Reading a nanobody interface with a DUF5615 protein, swap by swap

The target is a DUF5615 domain-containing protein from an unclassified Aureispira: MPHKFIAYRAVDSELIAAMRSNQHEVYYATELDADTSEEALCQKANGERYILLTGDKAFAQELYENQRIQFGLMLVDVREENVHARAKVVLDAIDENQDQLIGNFATVTKQSVRLKVIQGA

The starting binder is a nanobody of 118 residues: EVQLVESGGGLVQPGGSLTLSCAASGSTSSISRMAWYRQAPGKKRELVAGIASRGRKLYMDSVKGRFTISRDNAKNSVYLQMNSLRAEDTAVYYCAARNKTRPGILYWGQGTLVTVSS

Modelled complex:
């Protein structure tokens, strides 16, 4: 089941390519105009029902704690040197847990996925 | 069709341990993922833990470090090891399995009661 994502901060281009090859819609923030703000990305994610995808742990935690993301939030925390192996872990986690992504903050590691419910989602 | 049968529920003291089992039968090749849900009195059914066919585990944050999910593919079974049990873990626990090709379809067991009380 395809999902819509906004990729922002510390997201591998190989992951984005792999997601697009599996028919996920990925809005890659670095392909945007340099003037696009974080708040505009959050508003787009919430208003247009994109899952915000990031590799930046502190950023993800701040988004969650301050309720800036309401539709879905995914943190990639995969400790793997090979960029293609990292992408495979994340894509597999998305495919395996498709019905758990909306309304949750998902932290993806090599071994597991941890979910926190987004309040007000 | 898939049938799921849970076992292992019971009465246990706070701090205690319990292992739940779920055996799947029928068209088990159609299962992509298995999970445990629980429903406490007056609350909505909530996901507790899941395990993908390739073995990746998923946990709700509230049980991380206390509960461990595992599977035995030869027996078409999934297990939930519950340690450091608390009163708030009291619930009916349900095994669920997700259909491989129609992911909106879940198969459910009948449930097994876990009571954590002094």
């Amino acid at each position: 089941m395809p999902h819509k994502f906004i990729a922002y901060r510390a997201v591998d281009s190989e992951l984005i390519a792999a997601m697009r090859s599996n028919q996920h819609e990925v809005y890659y923030a670095t392909e945007l105009d340099a003037d696009t703000s974080e708040e505009a990305l959050c508003q787009k994610a919430n208003g247009e029902r994109y899952i915000l995808l990031t590799g930046d742990k502190a950023f993800a935690q701040e988004l969650y704690e301050n309720q800036r993301i309401q539709f879905g939030l995914m943190l990639v925390d995969v400790r793997e040197e090979n960029v293609h192996a990292r992408a495979k872990v994340v894509l597999d986690a998305i495919d395996e847990n498709q019905d758990q992504l909306i309304g949750n903050f998902a932290t993806v590691t090599k071994q597991s996925v941890r979910l926190k419910v987004i309040q007000g989602a | 069709e898939v049938q799921l049968v849970e076992s292992g529920g019971g009465l246990v003291q706070p701090g205690g341990s319990l292992t739940l089992s779920c055996a799947a039968s029928g068209s088990t090749s159609s299962i992509s993922r298995m999970a445990w849900y629980r429903q406490a009195p007056g609350k909505k059914r909530e996901l507790v833990a899941g395990i993908a066919s390739r073995g990746r585990k998923l946990y709700m944050d509230s049980v991380k470090g206390r509960f461990t999910i595992s599977r035995d593919n030869a027996k078409n079974s999934v297990y939930l090891q519950m340690n450091s049990l608390r009163a708030e873990d009291t619930a009916v626990y349900y095994c669920a399995a997700r259909n491989k090709t129609r992911p909106g379809i879940l198969y459910w067991g009948q449930g097994t009661l876990v009571t954590v009380s002094s």

The site on the target includes a helix carrying Asp92, Glu96 and Asn97, a loop from Gln98 to Gln100, and a second loop leading into a strand from Ser112 to Val117. The nanobody's CDR2 region pairs with that strand through backbone hydrogen bonds, while its Arg33, Arg54, Arg56 and Arg98 face the target's acidic Glu96 and Asp99. Residues are numbered sequentially along each chain, without an antibody numbering scheme.

All structures and binding effects here are computed rather than measured. Each round edits the best design so far, the incumbent, and is judged against it.

Round 1. Swap the binder's Arg56 to Ser and the nanobody ends up a weaker predicted binder. Arg56 lies against the target's Ala93 and Ser112 and forms a salt bridge with Glu96. The serine variant cannot be placed reliably, so its contacts are unknown, but so short a side chain probably cannot span the gap between helix and strand.

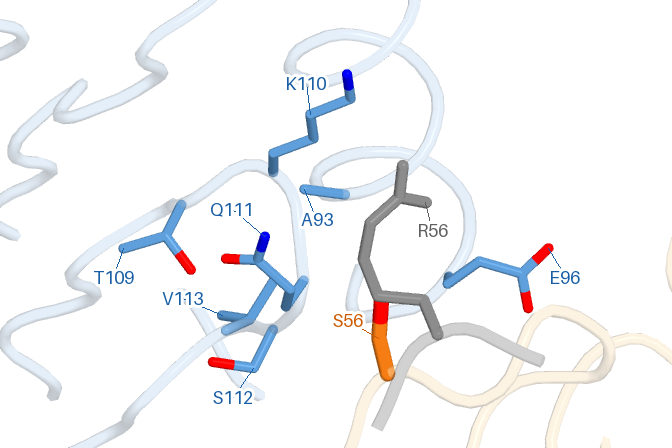
Arg56 to Ser, with the old side chain in gray, the new one in orange, and target residues including Ala93, Glu96 and Ser112 in blue. These views use one predicted model apiece and draw its polar contacts as dashes; only those that persist from model to model count as bonds in the text.

Round 2. The predicted interaction between the target and the Arg56 to Leu variant suffers. Again, no dependable bound structure emerges. Leucine offers more bulk than serine but has no polar tip, which suggests that hydrophobic packing alone cannot replace arginine here.

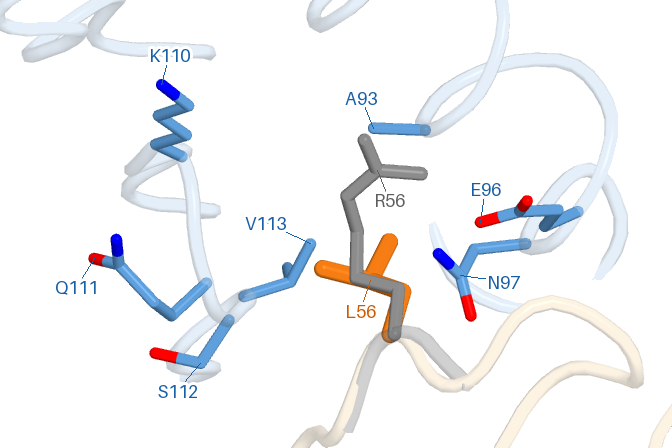
Arg56 to Leu, laid onto the earlier design's pose, near the target's Ala93, Glu96 and Ser112.

Round 3. If the binder is edited by Leu58 to Thr, it is predicted to bind far more strongly. Leucine rests against the target's Asn97, Val113 and Leu115, and threonine keeps those contacts while adding a hydrogen bond to Asn97. Its methyl and hydroxyl groups seem well matched to a spot that is part hydrophobic and part polar. The Thr58 variant becomes the incumbent.

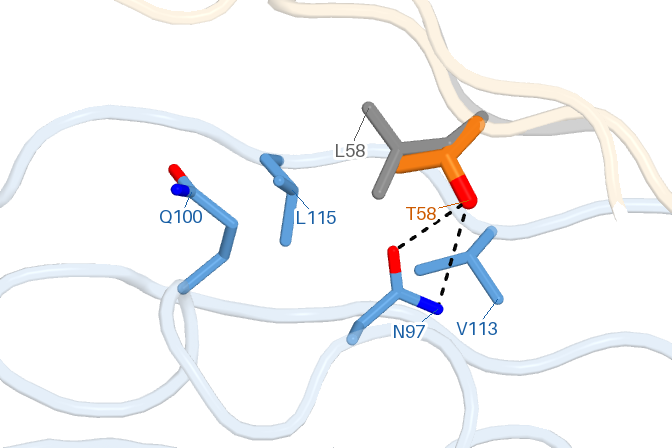
Leu58 to Thr among the target's Asn97, Gln100, Val113 and Leu115.

Round 4. Within the binder, the Tyr59 to Phe change leaves predicted affinity about the same. Both residues hydrogen-bond to the target's Val113 and Leu115 through the backbone, an arrangement that has no need of tyrosine's hydroxyl. The incumbent keeps Tyr59.

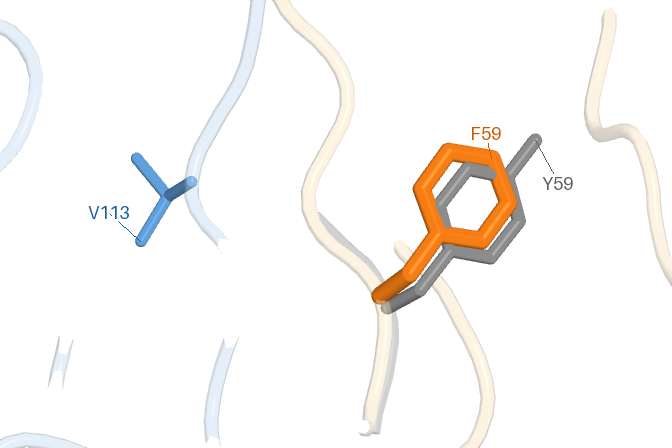
Tyr59 to Phe beside the target's Val113.

Round 5. Following Arg56 to Trp and Pro103 to Tyr, the complex shows severely impaired predicted binding. In the incumbent, Arg56 meets the target's Glu96 and Ser112, and Pro103 in CDR3 sits against its Gln98. With large aromatic rings at both positions, the binding arrangement becomes uncertain. Either swap could be responsible.

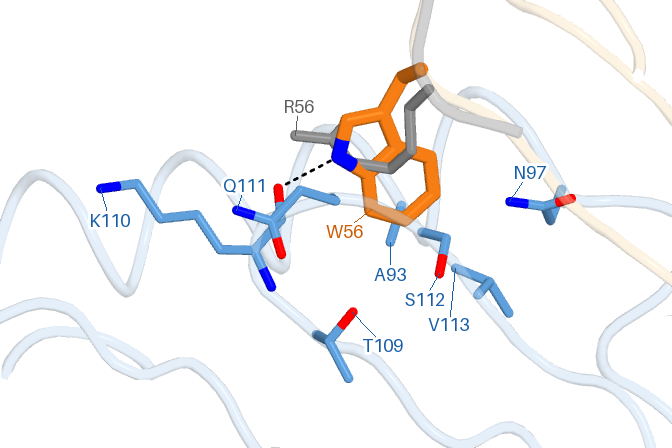
Arg56 to Trp near the target's Ala93, Asn97 and Thr109 through Val113.

Round 6. Swap Thr58 to Tyr and the nanobody ends up a much weaker predicted binder. Threonine fits against the target's Asn97, Val113 and Leu115, whereas the variant has no trustworthy placement. Tyrosine also has a hydroxyl, but carries it on a ring that is probably too large for this space.

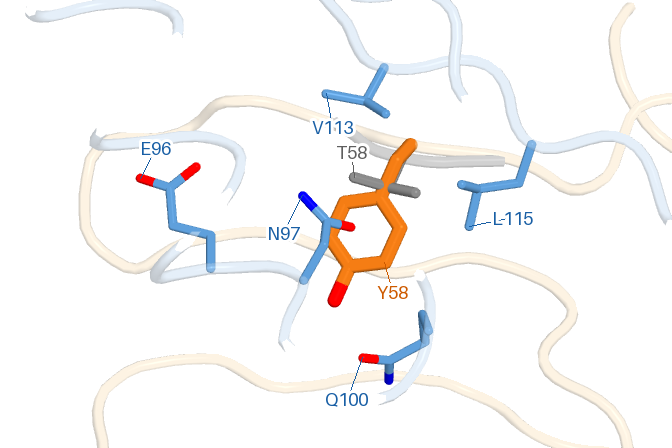
Thr58 to Tyr with the target's Asn97, Val113 and Leu115.

Round 7. The predicted interaction between the target and the variant with Arg56 to Gln and Tyr59 to Met is essentially unaffected. Gln56 gives up the salt bridge to the target's Glu96, but hydrogen-bonds to the backbone of Thr109 and lies against Gln111 and Ser112. Met59 preserves the strand pairing, and the binder's Lys57 gains a backbone bond to the target's Gln111. These new contacts may offset the lost charge pair. Neither swap is carried forward.

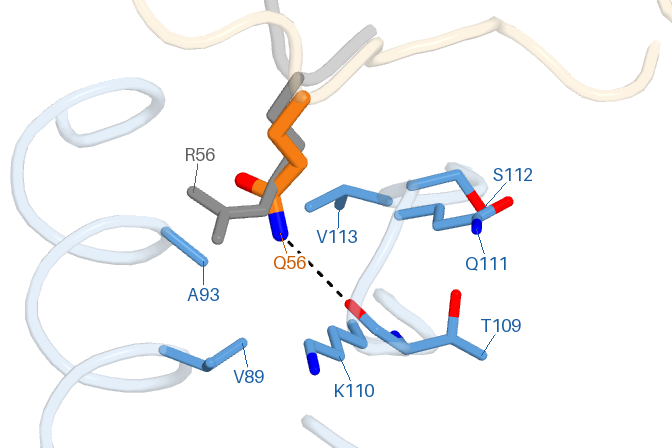
Arg56 to Gln beside the target's Thr109, Gln111 and Ser112.

Round 8. If the binder is edited by Arg33 to Pro, it is expected to bind less strongly. Arg33, in CDR1, rests on the target's Glu96 and hydrogen-bonds to that residue's backbone and to Asn97. Proline only grazes Glu96, and the binder's Arg98 also loses its bond to the backbone of the target's Asp95. The cost could come from the missing bonds, from proline's constraint on the backbone, or both.

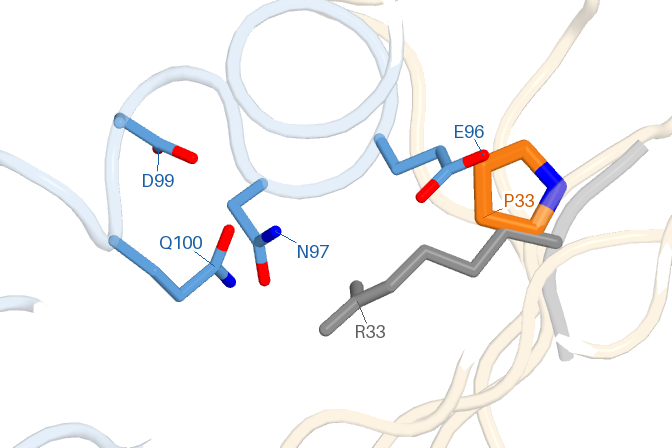
Arg33 to Pro facing the target's Glu96, Asn97, Asp99 and Gln100.

Round 9. Within the binder, changing Arg54 to Ala and Thr58 to Gln sharply decreases predicted affinity. The incumbent's Arg54 forms a salt bridge with the target's Asp92, though it also sits near the positive Lys88, and its Thr58 bonds to the target's Asn97. The variant's contacts cannot be read with confidence. Glutamine may be too long for threonine's niche, but its effect cannot be separated from the alanine's.

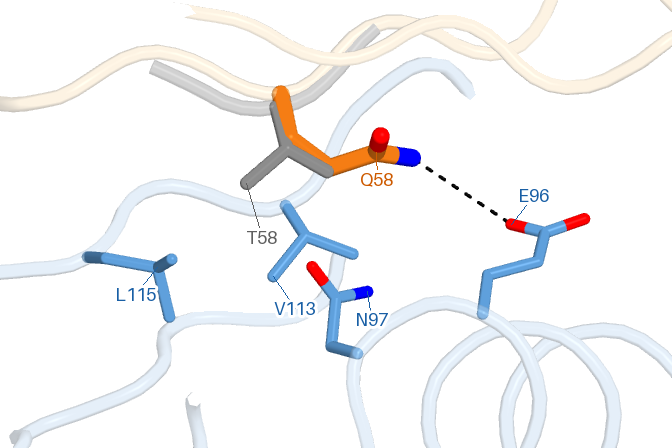
Thr58 to Gln near the target's Glu96, Asn97, Val113 and Leu115.

Round 10. Following Arg56 to Asn and Leu106 to His, the complex shows greatly impaired modelled binding. No reliable placement is found. The binder's Leu106 has no consistent target contact to lose, so suspicion falls on position 56, where asparagine may be too short to reach the partners that arginine or glutamine finds. An indirect effect of His106 remains possible.

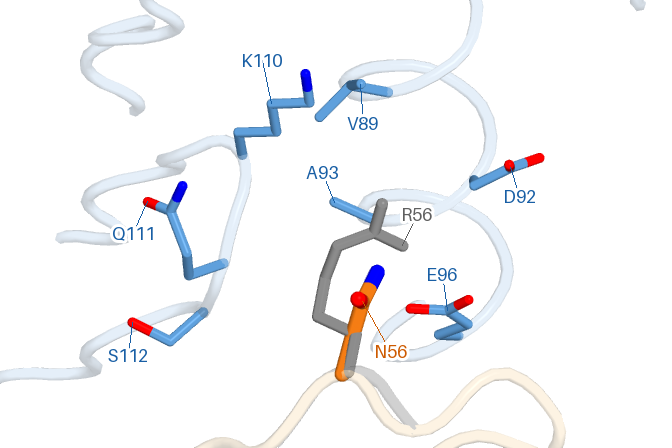
Arg56 to Asn, laid onto the earlier design's pose, near the target's Ala93, Glu96 and Ser112.

Round 11. Swap Arg33 to Thr, Ala52 to Ser and Thr58 to Leu, and the nanobody ends up a far weaker predicted binder. The incumbent's Arg33 and Ala52 both touch the target's Glu96, while its Arg33 and Thr58 both hydrogen-bond to the target's Asn97. How the variant would sit is unclear. Undoing the gain of round 3 is a likely contributor, though the other swaps may add to the loss.

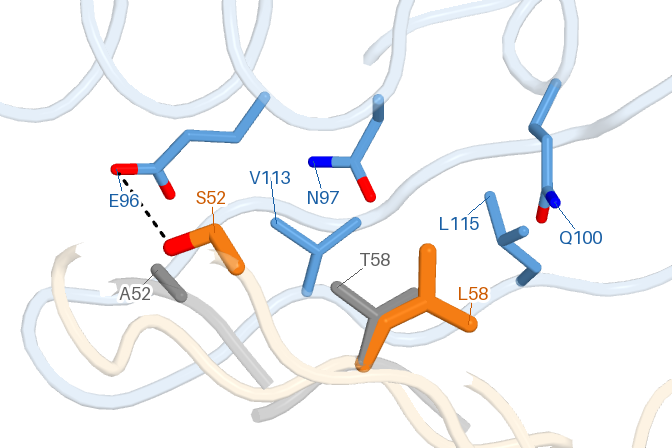
Thr58 to Leu and Ala52 to Ser with the target's Glu96, Asn97, Val113 and Leu115.

Round 12. The predicted interaction between the target and the variant with Lys57 to Thr and Leu106 to Phe benefits. Thr57 keeps the backbone bond to the target's Val113 and adds one to Gln111, while Phe106 just brushes the target's Asp99. Meanwhile, the binder's Arg54 loses its salt bridge to Asp92. Threonine favors strand conformations and may steady the pairing, although this round does not isolate it. Both swaps enter the incumbent.

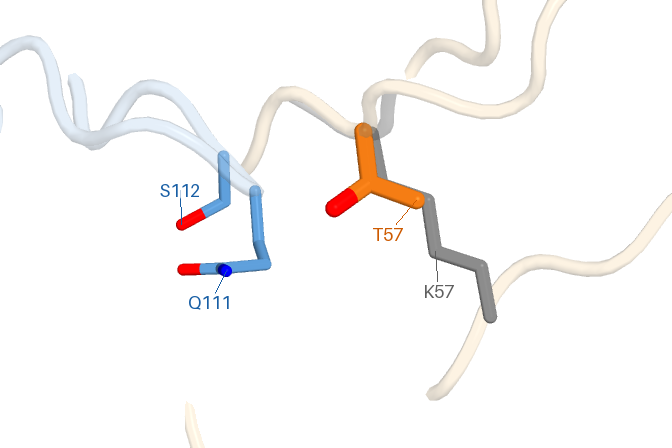
Lys57 to Thr alongside the target's Gln111 and Ser112.

Round 13. If this binder is edited by Arg56 to Trp, it is predicted to bind far less strongly. Arg56 now links the target's Glu96 to the backbone of Lys110, and without it no convincing complex is modelled. Unlike round 5, this shows that tryptophan alone is enough to do the damage, perhaps because its rigid ring cannot follow arginine's path.

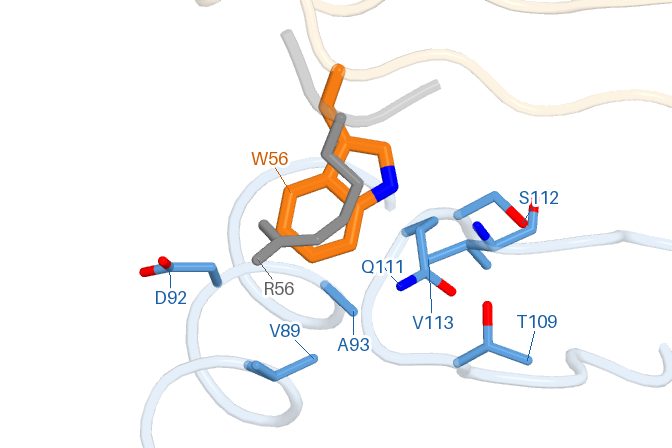
Arg56 to Trp among the target's Val89, Asp92, Ala93 and Ser112.

Round 14. Within the binder, the Arg56 to Ile change greatly decreases predicted affinity. Isoleucine's side chain can supply neither the salt bridge to the target's Glu96 nor the hydrogen bond to Lys110. Its actual placement is uncertain, but the outcome echoes leucine's and suggests that branched hydrocarbons suit this position poorly.

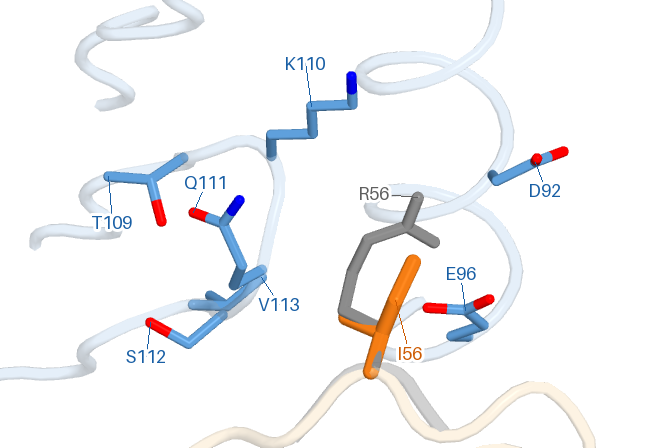
Arg56 to Ile, laid onto the earlier design's pose, near the target's Glu96, Lys110 and Ser112.

Round 15. Following Arg33 to Asn, Ala52 to Tyr and Arg98 to Lys, the complex shows heavily impaired predicted binding. Between them, the two arginines hydrogen-bond to the target's Asp95, Glu96 and Asn97, whereas their replacements make only glancing contact. Tyr52 lies against Glu96 as alanine does, and the binder's Tyr37 loses its bond to the target's Asp99. The thinner polar network plausibly explains the drop, but no single swap can be blamed.

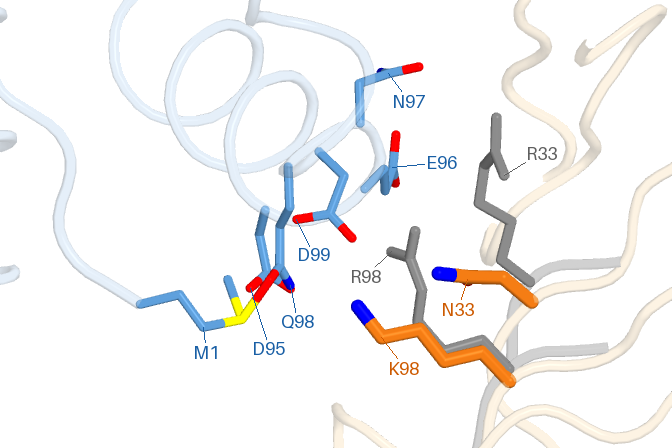
Arg98 to Lys and Arg33 to Asn facing the target's Asp95 through Asp99.

Round 16. Swap Arg54 to Ser and Phe106 to Leu, and the nanobody is predicted to bind much like the incumbent. Arg54 has no stable partner in this incumbent, and serine only skims the target's Glu96. Either residue at 106 makes marginal contact with the target's Asp99, hinting that Thr57 is the more useful half of round 12. The incumbent stays.

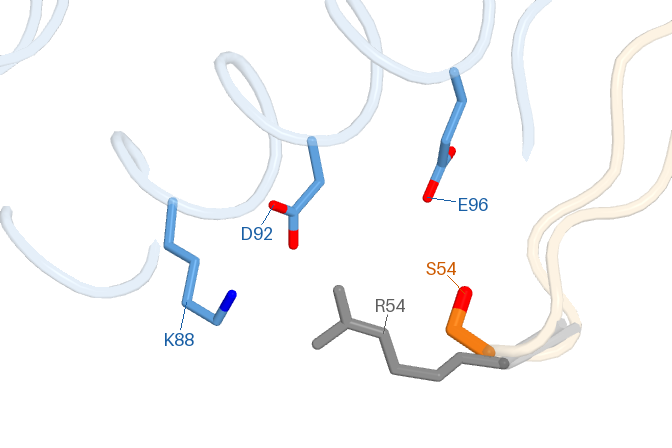
Arg54 to Ser near the target's Lys88, Asp92 and Glu96.

Round 17. The predicted interaction between the target and the variant with Arg33 to Val, Asn99 to Leu and Phe106 to Leu benefits. Val33 stays against the target's Glu96 without arginine's hydrogen bonds. The binder's position 99 has no consistent contact before or after, and position 106 still only grazes the target's Asp99. Elsewhere, the binder's Arg54 gains salt bridges to Asp92 and Glu96, while its Tyr37 loses the bond to Asp99. A compact valine may leave Glu96 more available to Arg54, but the credit belongs to the swaps as a set, and all three are kept.

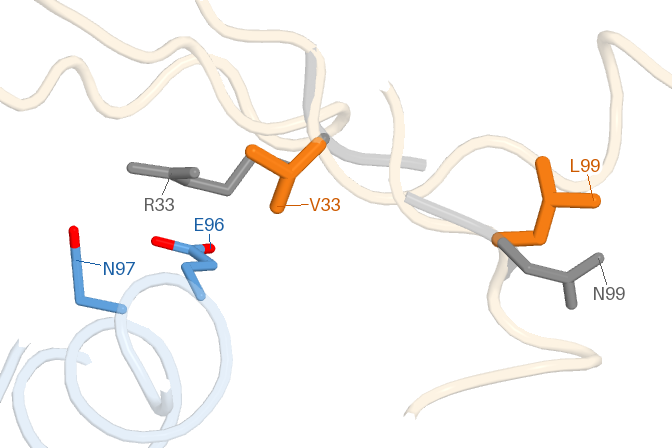
Arg33 to Val and Asn99 to Leu with the target's Glu96 and Asn97.

The round 17 variant is the best design overall: EVQLVESGGGLVQPGGSLTLSCAASGSTSSISVMAWYRQAPGKKRELVAGIASRGRTTYMDSVKGRFTISRDNAKNSVYLQMNSLRAEDTAVYYCAARLKTRPGILYWGQGTLVTVSS

It differs from the start by Arg33 to Val, Lys57 to Thr, Leu58 to Thr and Asn99 to Leu. Its predicted binding is far better, and its interface is modelled with confidence.

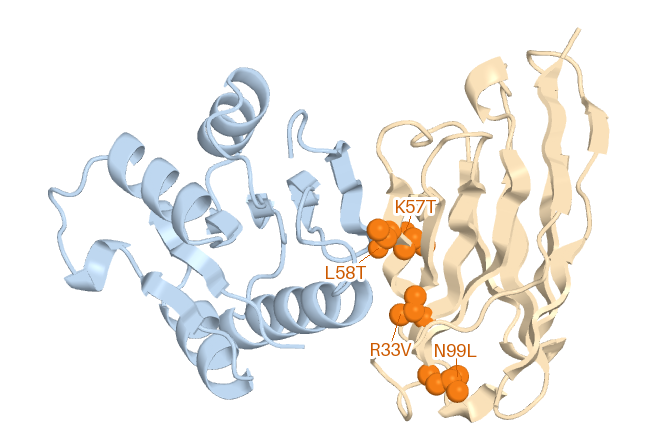
The whole final complex, with the target in pale blue, the binder in pale orange, and side chains that differ from the start as orange spheres.

What, then, does this target want? The predictions favor a binder whose positions 57, 59 and 61 pair backbone to backbone with the target's Gln111, Val113 and Leu115. Threonine appears to suit position 57, while 59 tolerates phenylalanine and, in a paired swap, methionine. The clearest gain comes from threonine at 58, small enough to sit against the strand and polar enough to bond to the target's Asn97. Position 56 seems to need a long, flexible side chain with a polar tip: arginine serves well, and glutamine holds level in the one combination tried.

Around the target's acidic helix and loop, the favored design places compact Val33 and Ala52 against Glu96, with Arg54 reaching Asp92 and Glu96, and Arg98 reaching Asp99. Not every arginine is essential, since the one at 33 can be replaced and the role of Arg54 varies with its surroundings. The framework adds contacts that no round edits directly, including Tyr37 and Leu47 on the target's Gln100 and a salt bridge from Asp61 to its Arg114.

The predictions argue against short, hydrophobic or aromatic side chains at binder position 56, larger residues such as leucine or tyrosine at 58, and proline at 33.